Sequential substitutions in a nanobody against a conserved domain protein from Methylococcus

The target site sets two chemical demands that pull against each other. Its helices present small, greasy patches of leucine, alanine and cysteine, which favor apolar side chains that fill space without overfilling it. Around these patches lie acidic aspartates, which reward positive charge or hydrogen bonding and penalize misplaced negative charge. A good binder must answer both demands from the same few loops.

The target is a conserved domain protein from Methylococcus, and the binder is a nanobody. All structures and all effects on binding described here are computed, and none has been measured. Each candidate is compared with the current lead and replaces it only if superior by the score. Binder numbering is sequential along the chain shown, not a standard antibody scheme.

Target sequence: MKIKLLAGAALGISLAAAADDPARCYNIRDPDLRNACLADTRGDKSRCYSIQDPDAKQLCLARLTGDKSRCYNVRDKDLRAACLAGMGR

Starting binder sequence: QVKLEESGGGLVQAGGSLRLSCAASGSNLKFYGVGWFRQAPGKEREFVADISPGGSSTYYADSVKGRFTIYRDNYKNTVYLQMNSLKPEDTAVYYCNAEYLGLRLRYWGQGTQVTVSS

Here is the predicted structure of the unmutated complex.
């Protein structure tokens, strides 16, 4: 069966990079994106602390720890709202 | 808040090429996965191609595979769709869509018209 795209979501955006293969992360030149990739694929929050962009760091930490309070440290209003919504509260 | 602006559309003969651009302002597009979608009159919007935030993963609809190439230039805060070997059935309004890494936060552009004449 072909994978059905959910509401126009692309496979390369949400599913493949986040879940399965940390080796792909090392092809990413940008350090913030590489660290986010490694954090997600290995479940390793220590990689979040290496992210330089402040909002991306806090979003990484919120995602890995499940700690909704981290969302309130996100400065961008849209990102903060999306962070809070994604935590199931 | 992110604003996406598509450009590069136009009228082209079958077999020709166009390059679409999706330029972002108000945020750093490097944190977003970006996709291209298209909608012909009277039809549903359909997926064309996407690219991961790091650029290492791409995916194409079967109808465009081998003819279209998606790539990103994070320095210019822009994602491109190179469209080669264009066919009349590629005629549509093309939209870019950006989704923040790990969140359900999406932005859409206003669209750019591509018309392929036979």
């Amino acid at each position: 069966m072909k994978i059905k795209l959910l509401a126009g979501a692309a496979l390369g955006i949400s599913l493949a990079a986040a879940a399965d293969d940390p080796a792909r992360c090392y092809n990413i030149r940008d350090p913030d994106l590489r660290n986010a990739c490694l954090a997600d694929t290995r479940g390793d929050k220590s990689r979040c602390y290496s992210i330089q962009d402040p909002d991306a760091k806090q979003l990484c930490l919120a995602r890995l720890t499940g700690d909704k309070s981290r969302c309130y440290n996100v400065r961008d209003k849209d990102l903060r709202a999306a962070c809070l919504a994604g935590m199931g509260r | 808040q992110v604003k996406l602006e598509e450009s590069g559309g136009g009228l082209v003969q079958a077999g020709g090429s166009l390059r679409l651009s999706c330029a972002a302002s108000g945020s750093n597009l490097k944190f977003y996965g970006v996709g291209w979608f298209r909608q012909a009159p009277g039809k549903e919007r359909e997926f064309v191609a996407d690219i991961s935030p790091g650029g290492s993963s791409t995916y194409y609809a079967d109808s465009v595979k081998g003819r279209f190439t998606i790539y990103r230039d994070n320095y210019k805060n822009t994602v491109y769709l190179q469209m080669n070997s264009l066919k009349p059935e590629d005629t549509a309004v093309y939209y870019c869509n950006a989704e923040y890494l790990g969140l359900r936060l999406r932005y859409w552009g206003q669209g750019t018209q591509v018309t392929v004449s036979s």

In the starting model, binder K30 forms salt bridges with target D30 and D32 and also rests against L33. Binder F31 lies beside target L33, D53 and A56. From the third binding loop (CDR3), Y100 meets target L59 and L79, L103 meets L59, A82 and C83, L105 meets D78 and L79, and Y107 hydrogen-bonds to D78. Binder D50, in the second loop (CDR2), sits against target I13, while F47 and R106 touch A10 and A9.

The first candidate combines L to A at position 103 with R to W at position 106, both in CDR3. Predicted affinity is much lower, and the lead is unchanged. In the lead, L103 fills space against target L59, A82 and C83, and R106 lies on A9; the model cannot place the variant reliably. Alanine is probably too small to cover the apolar patch, but the share owed to W106 is unknown.

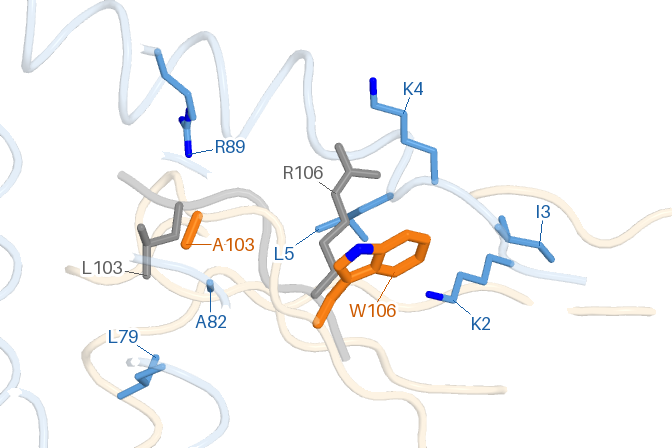
Close-up of L to A at position 103 and R to W at position 106, with target residues including L79 and A82; the old side chains are gray, the new ones orange and the target's residues blue. The close-ups each come from a single predicted structure, whose polar contacts are dashed; the discussion ignores those that don't recur across predictions.

The next candidate carries G to V at position 33, in the first loop (CDR1), and L to W at position 105. It is far inferior by the score and is not kept. Binder G33 has no lasting contact with the target, whereas L105 covers D78 and L79. No trustworthy placement emerges for either new residue. The bulk of tryptophan may be too much for the space leucine occupies, though the pair leaves the blame undivided.

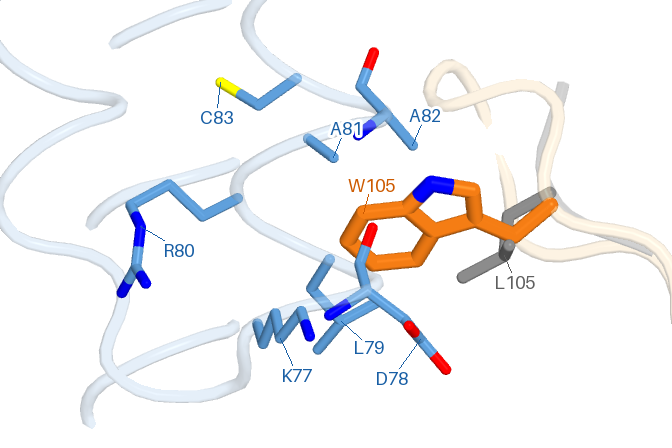
Close-up of L to W at position 105, laid onto the earlier design's pose, with target residues including D78, L79 and A82.

Two CDR2 substitutions follow together: G to R at position 54 and S to T at position 56. The predicted effect is strongly negative, so the lead stands. Binder G54 only grazes target I28 and L33, and S56 only grazes R24 and I28. The model gives no dependable position for the replacements. One plausible reason is that R54 brings a long, charged side chain to a spot lined by apolar residues.

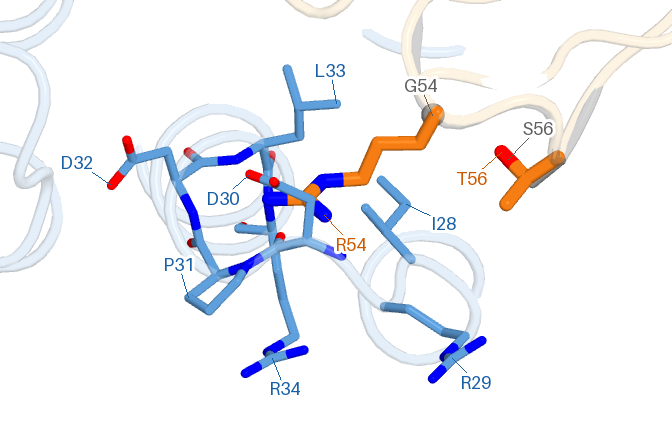
Close-up of G to R at position 54 and S to T at position 56, laid onto the earlier design's pose, with target residues including I28 and L33.

With L to P at position 105 as its only substitution, the next candidate is expected to hurt binding severely, and L105 is retained. This residue lies against target D78 and L79 in the lead, and its replacement cannot be placed with confidence. Proline is smaller and more rigid than leucine, so it probably covers the apolar surface less well.

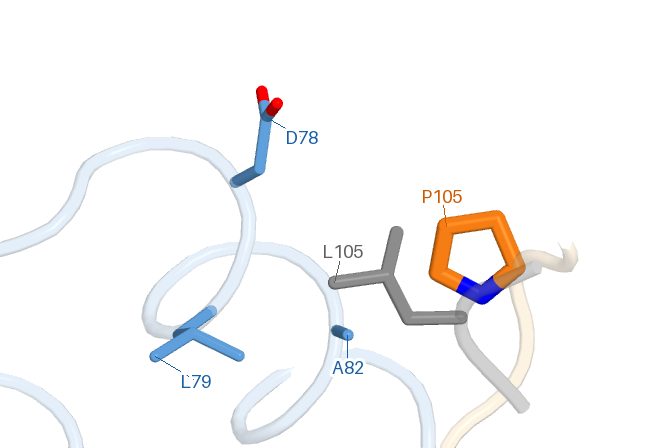
Close-up of L to P at position 105, laid onto the earlier design's pose, with target residues D78, L79 and A82.

F to I at position 31, in CDR1, is also tested alone. It brings a large predicted loss, and F31 stays. The phenylalanine ring spans target L33, D53 and A56, while the isoleucine variant has no reliable pose. Isoleucine is still apolar, so the likely deficit is the size and flatness of the aromatic ring rather than greasiness as such.

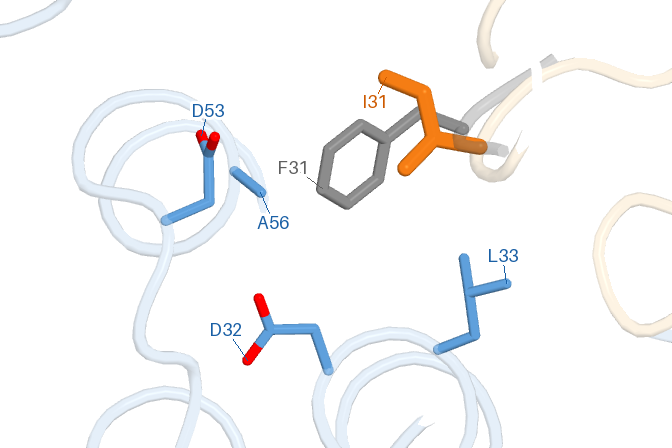
Close-up of F to I at position 31, laid onto the earlier design's pose, with target residues D32, L33, D53 and A56.

K to R at position 30 is then paired with L to F at position 103. Predicted affinity is lower, though not drastically, and neither substitution is adopted. Binder R30 keeps the salt bridges to target D30 and D32 but gives up the contact with L33. Binder F103 still meets L59 and C83, exchanging A82 for R63. The larger ring may suit this patch less well than leucine, but the two changes are not separated.

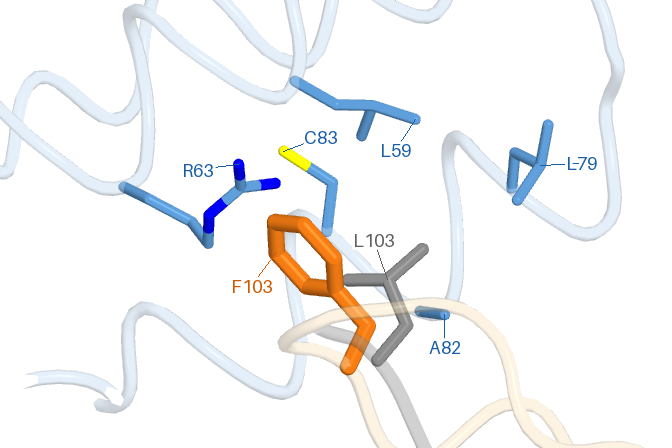
Close-up of L to F at position 103, with target residues including L59, R63, A82 and C83.

The next pair is D to E at position 50 and Y to F at position 100. By the score this candidate is far inferior, and the lead persists. Binder D50 sits against target I13, and Y100 against L59 and L79; neither replacement is placed convincingly. Both changes are conservative, the first adding length and the second removing a hydroxyl, and the contacts do not explain so large a drop.

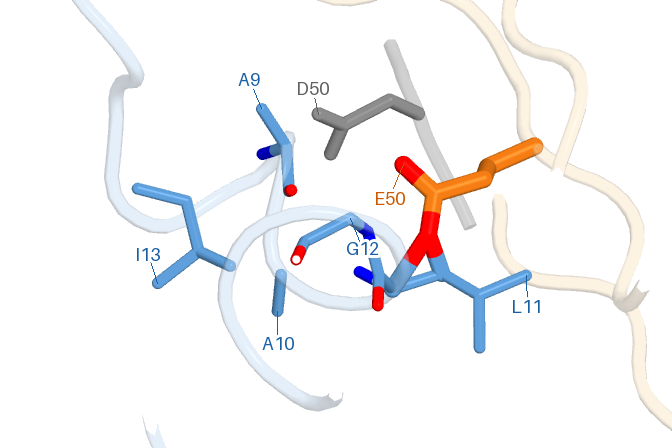
Close-up of D to E at position 50, with target residues A9, A10, L11, G12 and I13.

K to S at position 30 and L to D at position 103 come next, as a pair. A large predicted loss results, and both original residues remain. Serine lacks the positive charge that lets K30 pair with target D30 and D32, and aspartate would set a negative charge among L59, A82 and C83. Either change could plausibly do harm, and with no dependable pose their shares cannot be told apart.

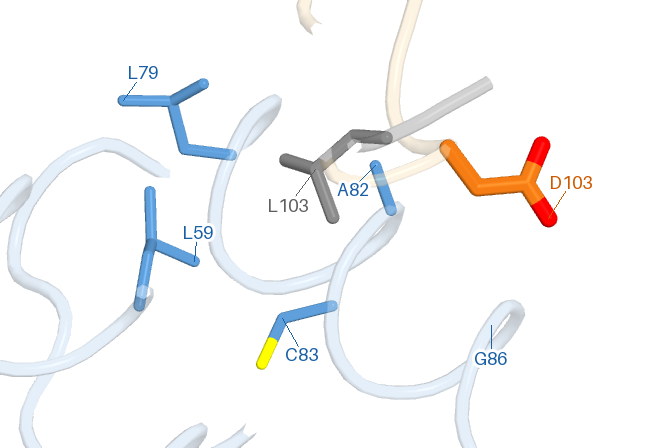
Close-up of L to D at position 103, laid onto the earlier design's pose, with target residues including L59, L79, A82 and C83.

Another pair joins G to S at position 54 with Y to W at position 107. This candidate is expected to help, and both substitutions are carried forward into a new current lead. Binder S54 now rests on target I28, which glycine only skimmed. Binder W107 trades the tyrosine's hydrogen bond to D78 for contact across that residue. The binder shifts slightly as a whole, and K30 loses its contact with L33. The broader surface of tryptophan may contribute, but the gain belongs to the pair.

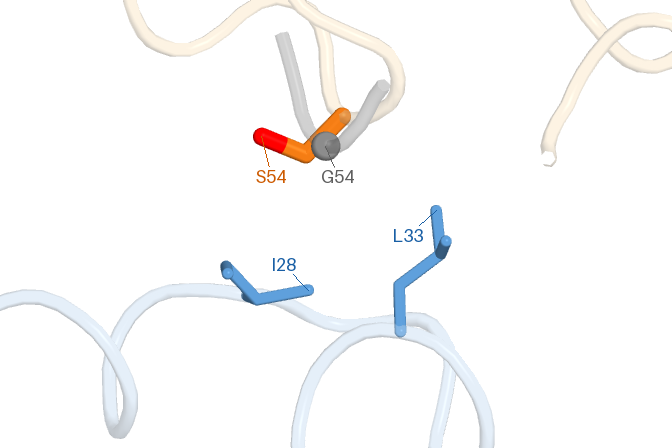
Close-up of G to S at position 54, with target residues I28 and L33.

Starting from this lead, S to Q at position 52 is combined with Y to I at position 59, both in CDR2. The predicted effect is negative, and the lead keeps S52 and Y59. These two residues touch target A16 and L15 only lightly, and their replacements hold no lasting contact at all. The pose also moves. Losing the tyrosine ring may matter, yet such faint contacts account for little of the result.

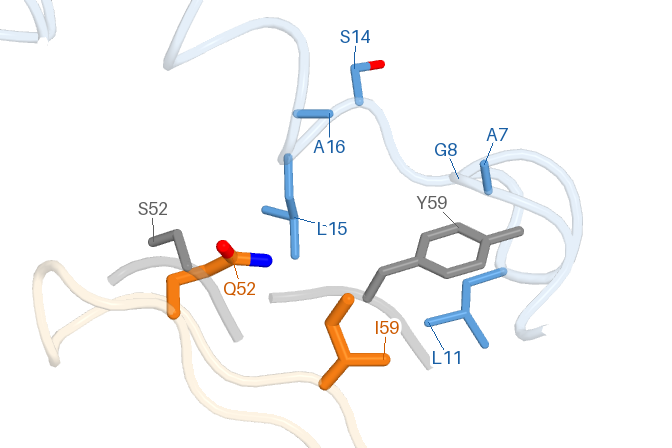
Close-up of S to Q at position 52 and Y to I at position 59, with target residues including L15 and A16.

T to V at position 58, alone, leaves predicted affinity essentially unchanged, and T58 is kept. The threonine only brushes target L15, and valine, of similar size but without the hydroxyl, does not touch the target steadily. Elsewhere, binder L103 picks up C83. With so little contact at stake, a neutral result is unsurprising.

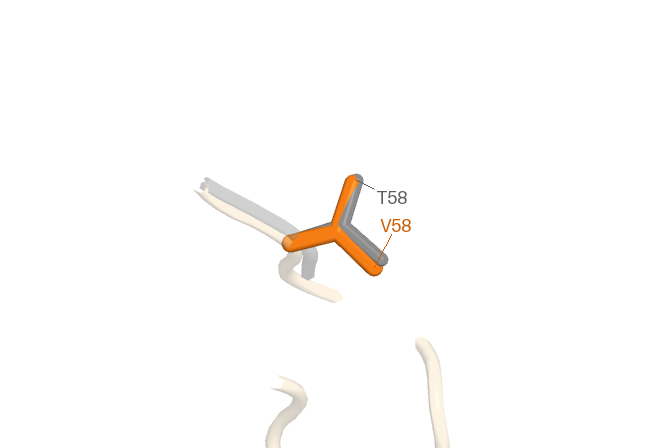
Close-up of T to V at position 58, where no target residue is close enough to be drawn.

S to L at position 57 is likewise neutral by the score, so serine stays. Binder S57 grazes target R24; leucine grazes L15 and A18 as well, and the pose shifts. The larger apolar side chain reaches more of the target, but only weakly, which may be why no predicted benefit appears.

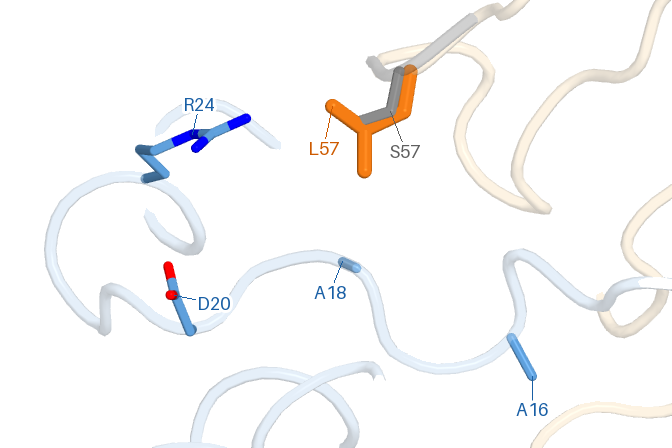
Close-up of S to L at position 57, with target residues A16, A18, D20 and R24.

The next candidate has a single substitution, G to R at position 35, at the end of CDR1. It is superior by the score and becomes the current lead, with R35 joining S54 and W107. Glycine offers no side chain and makes no lasting contact here, whereas R35 lies against target I13. The arginine's length probably supplies the reach. Its charge has no evident partner on the target, and because the pose shifts, this one contact may not be the whole story.

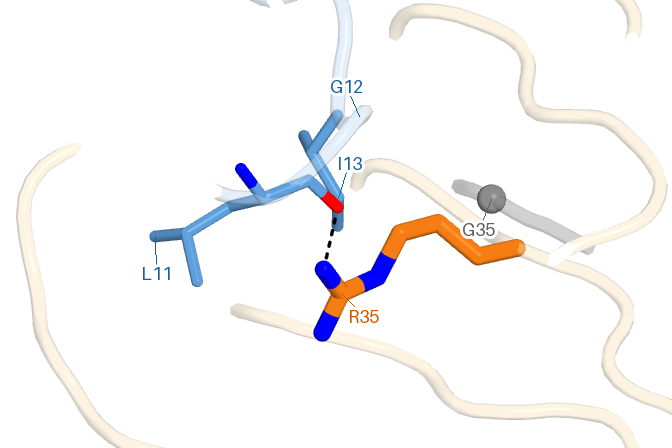
Close-up of G to R at position 35, with target residues L11, G12 and I13.

Y to K at position 32, also in CDR1, is expected to hurt binding badly, and Y32 is retained. The tyrosine only skims target L79, and the lysine variant yields no reliable pose. Exchanging an aromatic ring for a charged chain beside a leucine is unfavorable in principle, but so slight a contact does not explain the size of the loss.

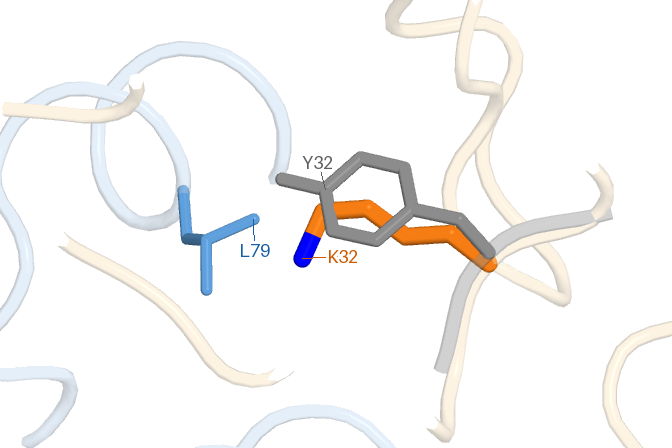
Close-up of Y to K at position 32, with target residue L79.

G to V at position 33 returns, now with T to Q at position 58. Predicted affinity is again much lower, and the lead does not change. Neither original residue has a lasting contact with the target, and neither replacement can be placed securely. The contacts therefore offer no explanation, and the pairing hides which substitution matters more.

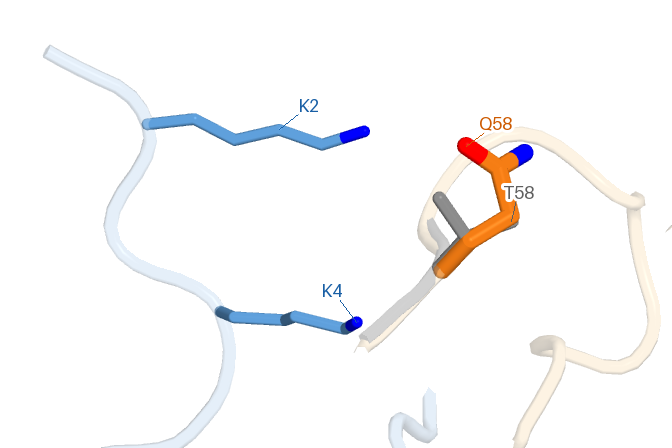
Close-up of T to Q at position 58, laid onto the earlier design's pose, with target residues K2 and K4.

S to D at position 57 makes no appreciable difference to predicted affinity, and S57 remains. The aspartate does gain contacts, forming a salt bridge with target R24 and touching S14, while binder S52 reaches L15. Opposite charges suit each other here, but the pairing may be offset by costs that the contacts do not show.

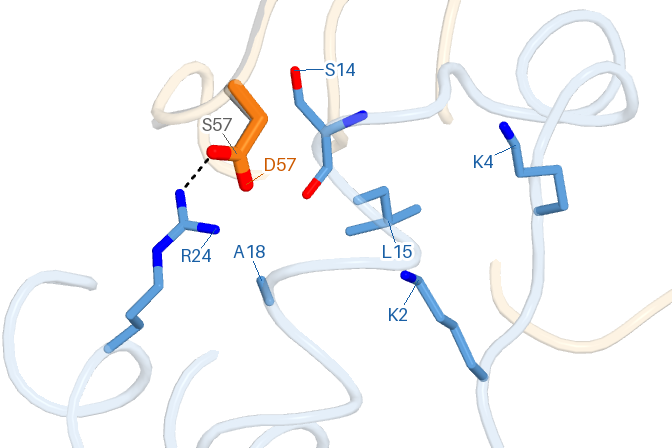
Close-up of S to D at position 57, with target residues including S14, L15 and R24.

The best design overall is therefore the lead carrying S54, W107 and R35. It is predicted to be far superior to the starting binder, although confidence in its modelled interface is only moderate.

Final binder sequence: QVKLEESGGGLVQAGGSLRLSCAASGSNLKFYGVRWFRQAPGKEREFVADISPSGSSTYYADSVKGRFTIYRDNYKNTVYLQMNSLKPEDTAVYYCNAEYLGLRLRWWGQGTQVTVSS

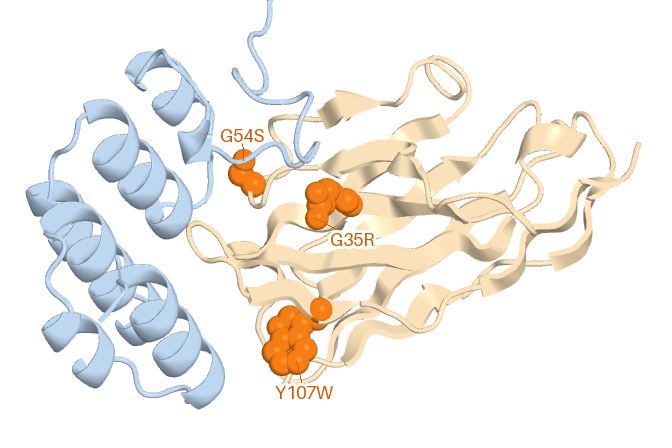
The whole final complex, with the target in pale blue, the binder in pale orange and the side chains that differ from the start as orange spheres.

In the final model, binder K30 holds its salt bridges to target D30 and D32, and F31 lies among D32, L33, D53 and A56. Y100, L103 and L105 cover the patch formed by L59, L79 and A82, with L105 and W107 also against D78. Binder D50 hydrogen-bonds to target S14, R35 rests on I13, and S54 rests on I28.

Taken together, the predictions favor a binder that sets medium-sized apolar side chains on the leucine and alanine patch and a positive charge beside the aspartates. Leucine is the best residue tried at binder positions 103 and 105. Proline at 105 is harmful by itself, while the cases against tryptophan there, and against alanine, phenylalanine and aspartate at 103, all come from paired substitutions. Position 31 favors an aromatic ring over isoleucine. Position 30 appears to need a positive charge, with lysine preferred, though its variants were also paired. Tyrosine at 100 and aspartate at 50 are best left alone, without certainty about which is the more sensitive.

At position 54 a small serine looks acceptable and a bulky arginine risky, and tryptophan at 107 suits the surface around target D78; each of these readings rests on paired changes. Arginine at 35 is favored on its own evidence. Positions 57 and 58 tolerate some change with little predicted return, although glutamine at 58 appears only in a failing pair. What to avoid is lysine at 32 and, more tentatively, valine at 33, which accompanies a large predicted loss both times it is tried. Those two positions touch the target little or not at all, a reminder that a residue can matter to the prediction without carrying the interface.